Redesigning a minibinder against ribonuclease Z

The target is ribonuclease Z from an unclassified Methanothrix, possibly a single domain of the enzyme: MDVFGPEGTEAWFETVRGLYSYLADLDVSFTIVHPGDEFTLGGMKIRAGEAVHSIPALGYRIESGEKAVVYSGDTEPAPPMRALAAGADLLVHECSFPEPFVVTNHSTPRRLGLTFNGSGVKRVVLIHLYPQTIGREDEMVRAVLSAIGPGVEVEVGRDLQKISI

The starting design is an 84-residue minibinder: GRSRPVLLIKVNGEPFPFDVDVDDEDFDAFVRDLADNAADLEDLLAKLNPDDPGSVTAILLYPDRDGRLELWIIGARSRSPASQ

In silico complex, binder last:
């Protein structure tokens, strides 16, 4: 099993493996990844980009044929992630808190929408909703829609949701 | 060459992409087991670090035979702060 991640990934994985005895027998290799790095995994091209978080953090652009998906990880909405996501068919982005929360290291809907306005992303799926979002999901989707500009689909992600692009 | 699914698991804010070797017949069971394990891992992280509990999200990506790219989302909502 080939695991990719920023510096510190191996130490974290070995801690988890130590807690779950059924992971002890996995033959695992680790590759340190930096922003801008590209690699192939599962026959798909993956490019790492900078995330803005309390620790060194990455998002990933995954390409298969002419299709592109971006997975943000935990991040403030920021220019590096916008650049990574440019023209993607799907952006799966954290949106942890509603407005008027002022947060660092995470995203709120209006800031997310403003960041990706004009980026060319076609569809946004919001994930990593903290409990403060309960009952405000439709409001959050509307805030992204109003800020991101026309022609972009926006929805809240669901557990076990299947998406085809 | 046959493509294998790629799994991106986010634990404590960082996604870790890796490939998975899963038979077509076992795929739905694998997705279910991943969801159950992710929930169990998040509960454990909350006990280990109650002041800053971790979160787990998984994205499983695979190309289908029709040239589409399919994905599953696991852990779309964070259970943090789990100290509640």

The binder's second strand pairs with the target at Phe4, and its fourth strand runs along target residues Leu160 to Ile165. Its first and third strands cover the target's sheet around Tyr60 and Tyr71, its helix meets target Leu19 and Tyr20, and its tail follows the target loop at His128. All structures and effects described here are predictions, with no binding measurements behind them. Each variant is built on the best design so far and compared with it.

P15H/L44Y/A76M gives a predicted loss. In the binder's second strand, His15 adds hydrogen bonds to target Tyr60 and Tyr71, where proline only packed. On the helix, Tyr44 keeps the leucine's contact with target Leu19 but loses Tyr20, while Met76 in the tail reaches target Ile127. Added contacts evidently need not improve a design, though no single replacement can be blamed.

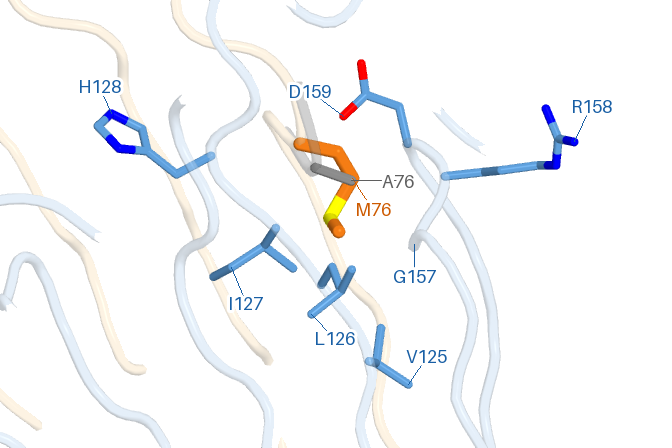
A76M near target Ile127, Arg158 and Asp159, with the old side chain gray, the new one orange and target residues blue. The close-ups each come from a single predicted structure, whose polar contacts are dashed; the text follows the consensus of the predictions, so the two can differ.

G13L also brings a predicted loss. Binder Gly13, in the loop between the first two strands, makes a backbone hydrogen bond with target Asp74, and with leucine the complex cannot be placed reliably. The turn may need glycine's flexibility or lack room for a side chain.

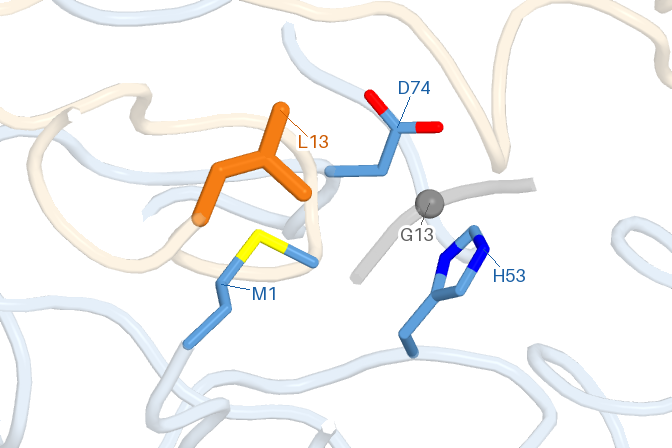
G13L, laid onto the earlier design's pose, near target His53 and Asp74.

With R4L/L8K/F16A, the predicted loss is large, and the binding mode becomes uncertain. Binder Arg4 only grazes the target, Phe16 rests on target Thr9, and Leu8 in the first strand lies against target Tyr60, Ile62 and Tyr71. Putting a charge into that hydrophobic patch is a plausible cause, although shrinking Phe16 could contribute.

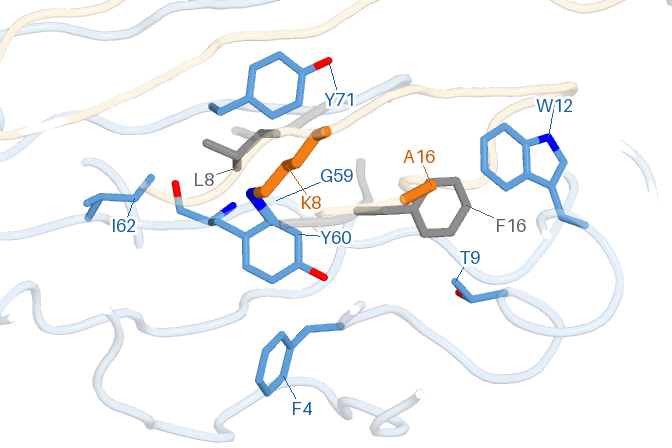
F16A and L8K with target Thr9, Trp12, Tyr60, Ile62 and Tyr71.

F16H/I59V/A76G leaves the prediction about level. Binder His16 stays on target Thr9 and adds a hydrogen bond to the Phe4 backbone, and Val59 in the third strand still touches target Tyr71. Binder Gly76 keeps only the backbone bond to target His128. These effects may be small or may cancel, and the starting design stays.

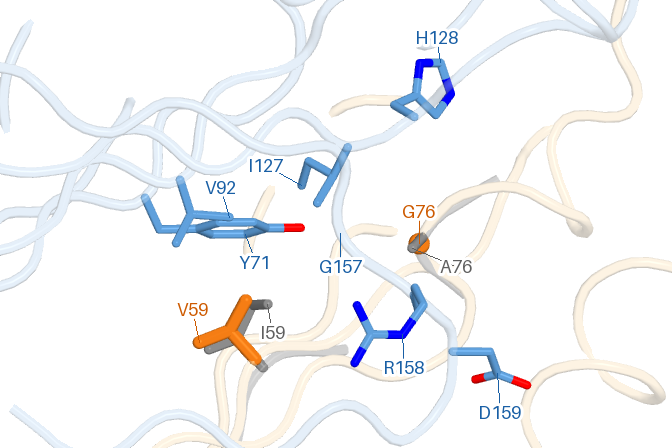
A76G and I59V near target Tyr71, Val92, His128 and Asp159.

A large predicted loss follows E14D/I59V/L71Y, which has no dependable pose. Binder Glu14 had bonded to the backbone of target Leu58, and Leu71 in the fourth strand had nestled against target Leu90 and Ile163. Since I59V has just been tolerated, suspicion falls on the shortened acid or on tyrosine, which may be too bulky and polar for that aliphatic spot.

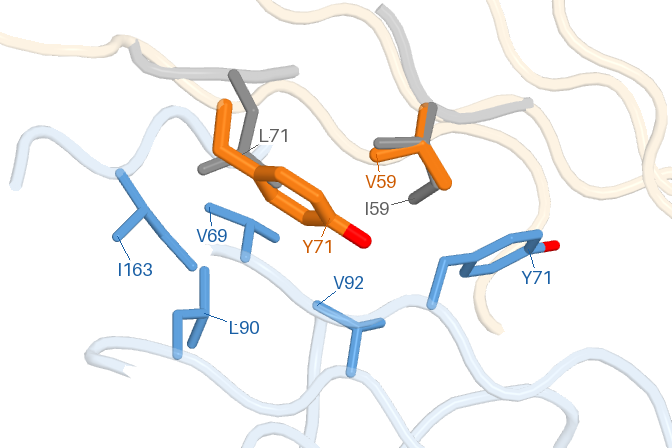
L71Y and I59V among target Val69, Tyr71, Leu90 and Ile163.

I73A alone causes a large predicted loss and leaves the pose unresolved. Binder Ile73 pairs with target Leu160 and Gln161 through its backbone, which alanine could also do, so those bonds do not explain the result. Isoleucine favors strand structure, and it may also fill space beside target Ile127 that a methyl group leaves empty.

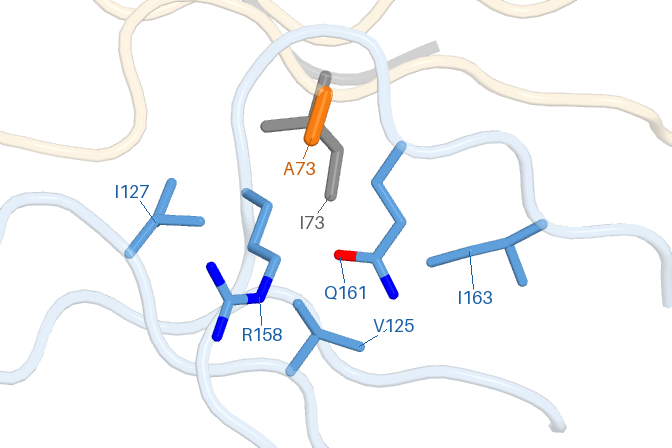
I73A near target Val125, Ile127, Gln161 and Ile163.

F18L makes no appreciable difference to the prediction and is not kept. In the binder's second strand, leucine covers target Met1 and Val3 as phenylalanine does, suggesting that an aromatic ring is unnecessary there.

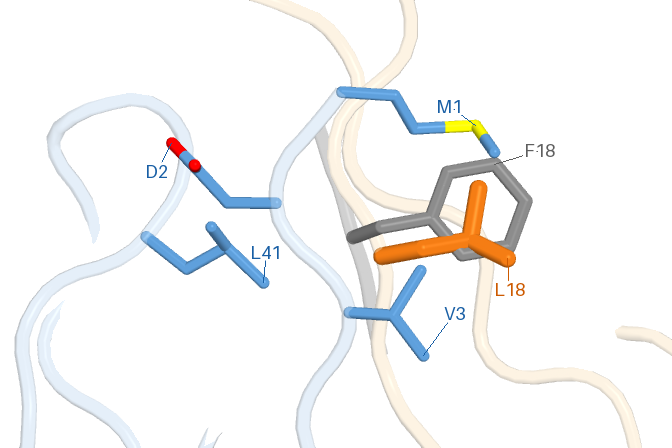
F18L beside target Met1, Val3 and Leu41.

For K10W/N37E/A76Q, the result is a predicted loss. Binder Lys10, in the first strand, forms a salt bridge with target Asp74 and a hydrogen bond to His128, whereas tryptophan finds no lasting contact. Helix position 37 is peripheral before and after. Binder Gln76 gains a bond to the target Gly157 backbone but loses the one to Leu129. Removing the charge pair is a likely cost, though it is not tested alone.

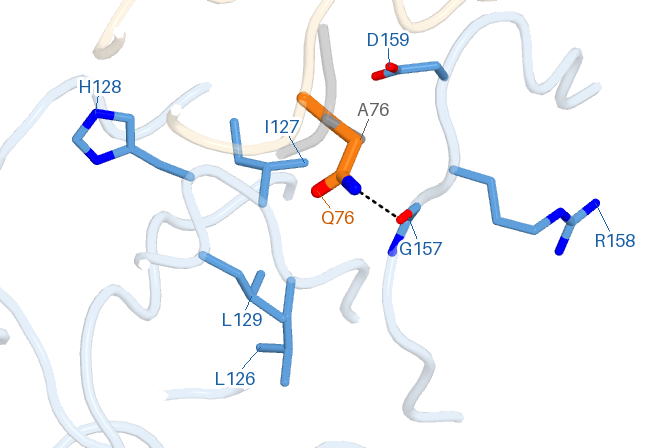
A76Q near target Ile127, His128, Gly157 and Asp159.

K10P/P15T/R68M produces a predicted loss too, with no trustworthy pose. Proline removes the binder's salt bridge to target Asp74 and lacks the backbone NH a strand normally uses. The other replacements alter binder residues that touched target Tyr60 and Tyr71 (Pro15) and Ile165 (Arg68), so the cause may be shared.

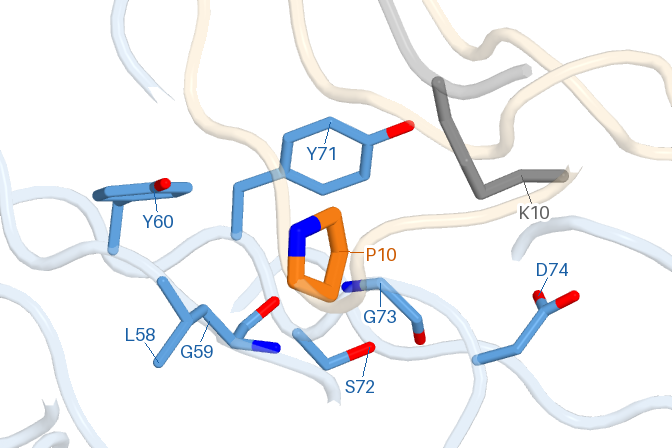
K10P, laid onto the earlier design's pose, near target Tyr71, Gly73 and Asp74.

R77Y is essentially neutral in the prediction. In the binder's tail, tyrosine trades arginine's salt bridge with target Glu137 for a hydrogen bond, stays against Leu129 and adds packing on Ile134. The exchange seems even, and arginine remains.

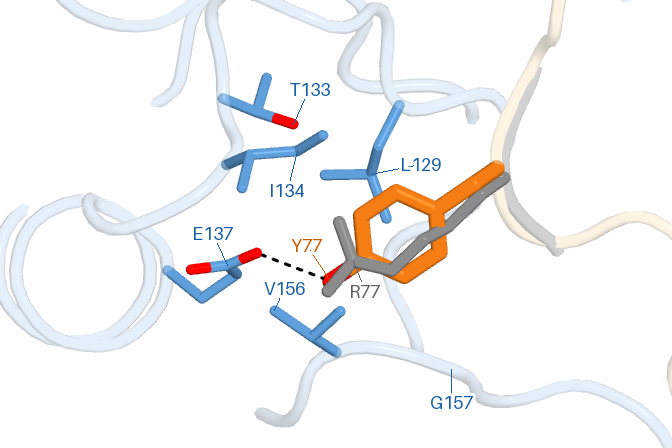
R77Y with target Leu129, Ile134 and Glu137.

P15L yields a predicted gain and becomes the best design so far. Binder Leu15 touches the same target residues as proline did: Tyr60, Tyr71 and Gly73. The contacts alone therefore do not explain the gain. Leucine may fill the space between the tyrosines better while suiting the strand's backbone; the earlier histidine and threonine were more polar, but came with other replacements.

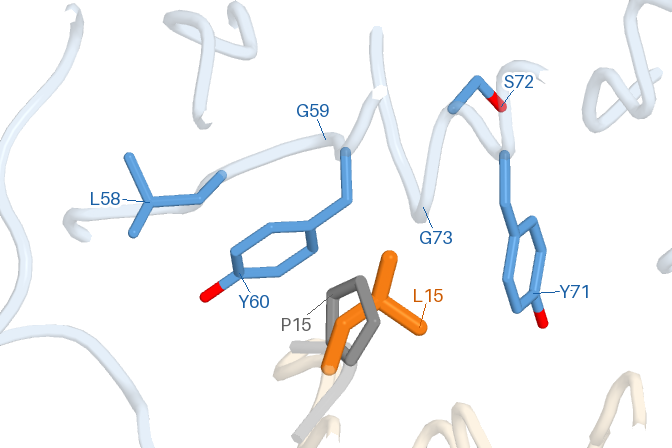
P15L beside target Tyr60, Tyr71 and Gly73.

On this new background, V11I/E14D/E70Q shows neither a predicted gain nor a loss and is set aside. Binder Ile11 keeps valine's contact with target Trp12, while Asp14 barely reaches target Ile55, where glutamate had packed. Binder Gln70 gives up the salt bridge with target Lys162 but keeps the hydrogen bond to Ser164. Tolerance of E14D here points to L71Y as the likelier source of the earlier large loss.

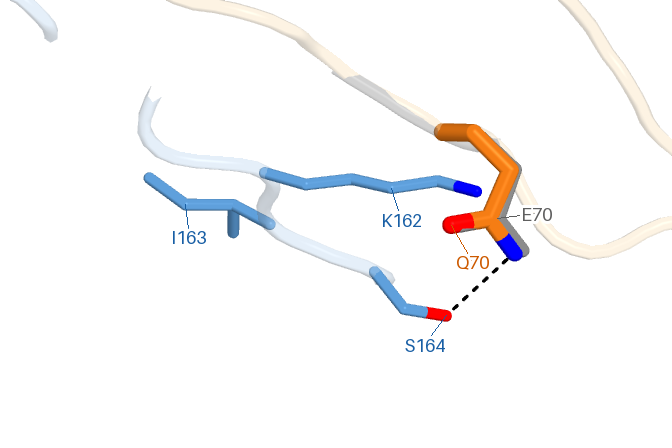
E70Q alongside target Lys162, Ile163 and Ser164.

F18L, now combined with Leu15, again leaves the prediction about where it was. Binder Phe18 touches only target Met1 in this design, and leucine adds Val3 without evident benefit, so phenylalanine stays.

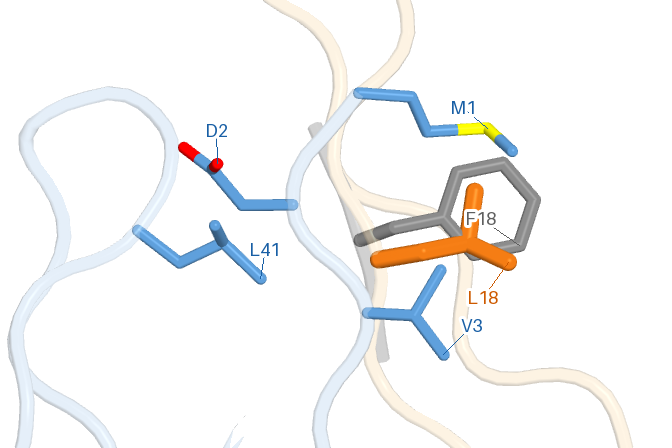
F18L near target Met1, Asp2 and Val3.

P53D has little net predicted effect and is not adopted. Binder Pro53 sits in a loop with no regular target contact. Aspartate hydrogen-bonds to target Tyr130 but also approaches the negatively charged target Asp74, and repulsion may offset the new bond.

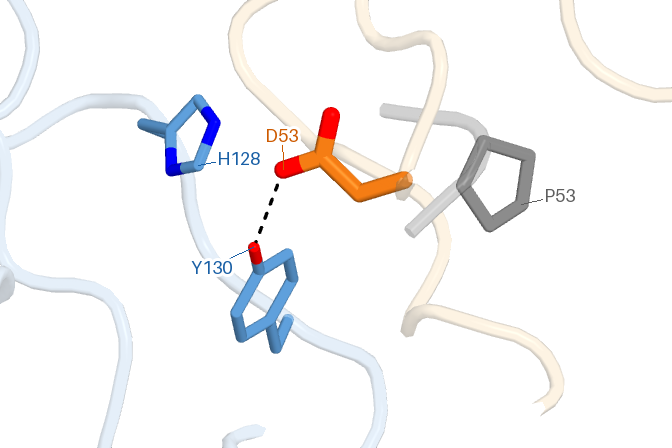
P53D next to target His128 and Tyr130.

F16M/L44R/P53D delivers a predicted gain, and all three replacements are carried forward. Binder Met16 stays on target Thr9 and touches Phe13 in place of Trp12. Binder Arg44 packs on target Leu19 and bonds to its backbone, a double role suited to its long chain and polar tip. Binder Asp53 again bonds to target Tyr130. Because P53D alone was neutral, the gain probably involves one or both of the others.

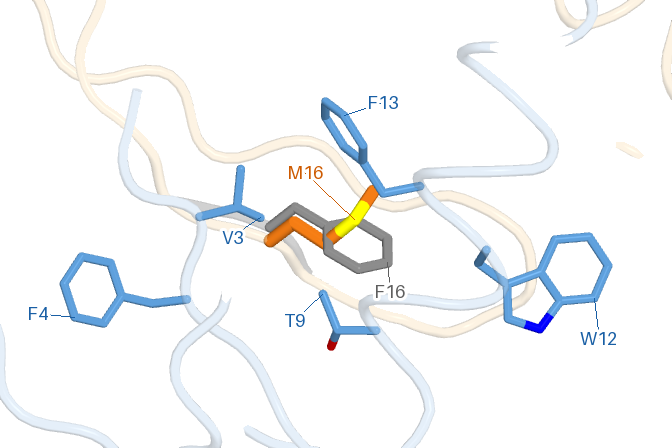
F16M among target Val3, Thr9, Trp12 and Phe13.

With R32E, the prediction hardly moves, and arginine is retained. Neither residue at this binder helix position holds a steady contact with the target, which may be why reversing the charge matters so little.

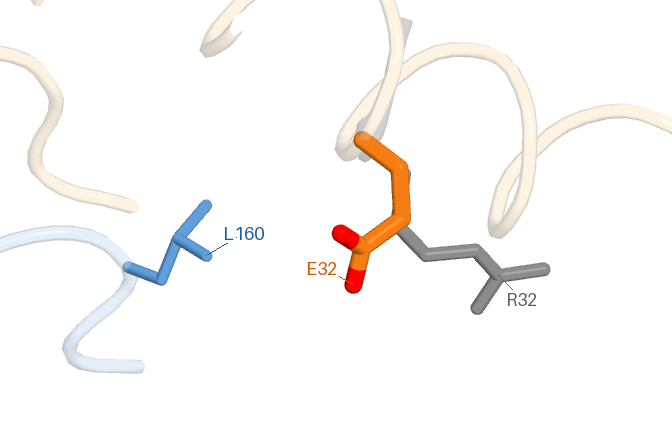
R32E with target Leu160.

A35G likewise amounts to no real predicted change. Ala35 on the binder's helix touches target Leu160, and glycine almost loses that contact. The methyl group seems to contribute little, but alanine stays.

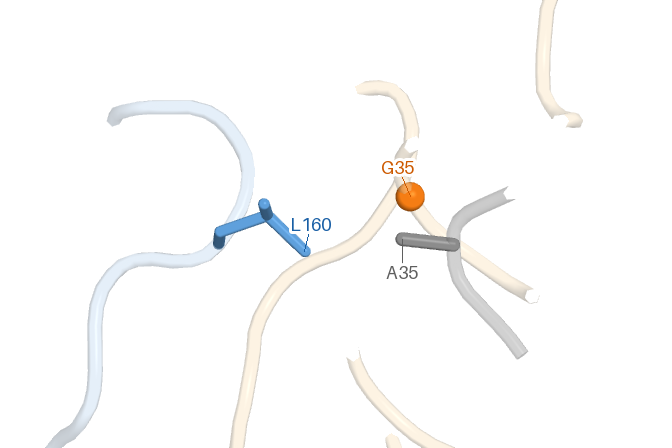
A35G beside target Leu160.

P17A gives a predicted gain and is kept. In the binder's second strand, Ala17 retains the backbone bond with target Phe4 and the packing on Phe39, but gives up proline's packing on Phe4 and Tyr60. Elsewhere, binder Asp53 gains a hydrogen bond to target His128. Removing the proline ring may let the strand settle into a more regular shape, outweighing the lost packing.

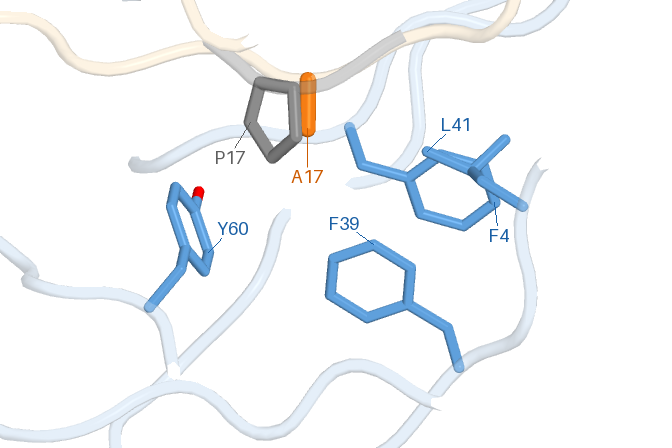
P17A near target Phe4, Phe39 and Tyr60.

The best design overall carries P15L/F16M/P17A/L44R/P53D, a large predicted gain over the start, and its interface is modelled with confidence. Its sequence is: GRSRPVLLIKVNGELMAFDVDVDDEDFDAFVRDLADNAADLEDRLAKLNPDDDGSVTAILLYPDRDGRLELWIIGARSRSPASQ

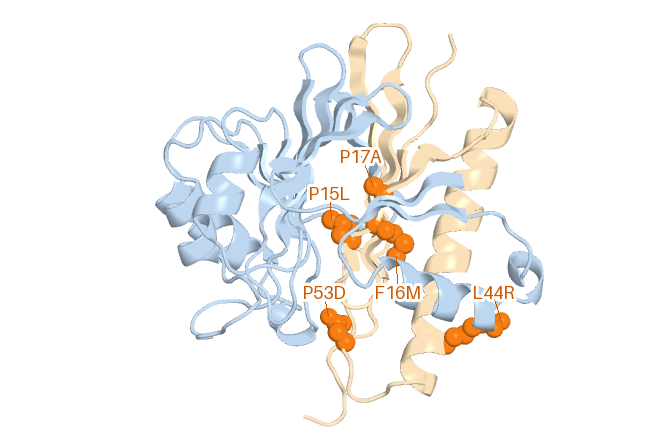
The whole final complex, with the target pale blue, the binder pale orange and side chains that differ from the start shown as orange spheres.

For this target, the predictions favor a binder that pairs backbone to backbone at both target Phe4 and the Leu160 to Ile165 strand, with hydrophobic side chains over the sheet between. Binder Ile73 has the most direct support as an anchor, and combined replacements suggest keeping Leu8 against target Tyr60 and Ile62, and Leu71 against target Leu90 and Ile163. In the binder's second strand, leucine at 15 and alanine at 17 are each favored over proline.

The predictions also favor binder Gly13 in the turn and, less directly, Lys10 opposite target Asp74. Binder Met16 by target Thr9 and Arg44 by target Leu19 are supported only as a group with Asp53. Binder positions 18, 32, 35 and 77 accept the alternatives tried. The changes to avoid are shrinking binder Ile73 to alanine or placing leucine at 13 and, more tentatively, a charge at 8, loss of the lysine at 10, tyrosine at 71 or a long side chain at 76.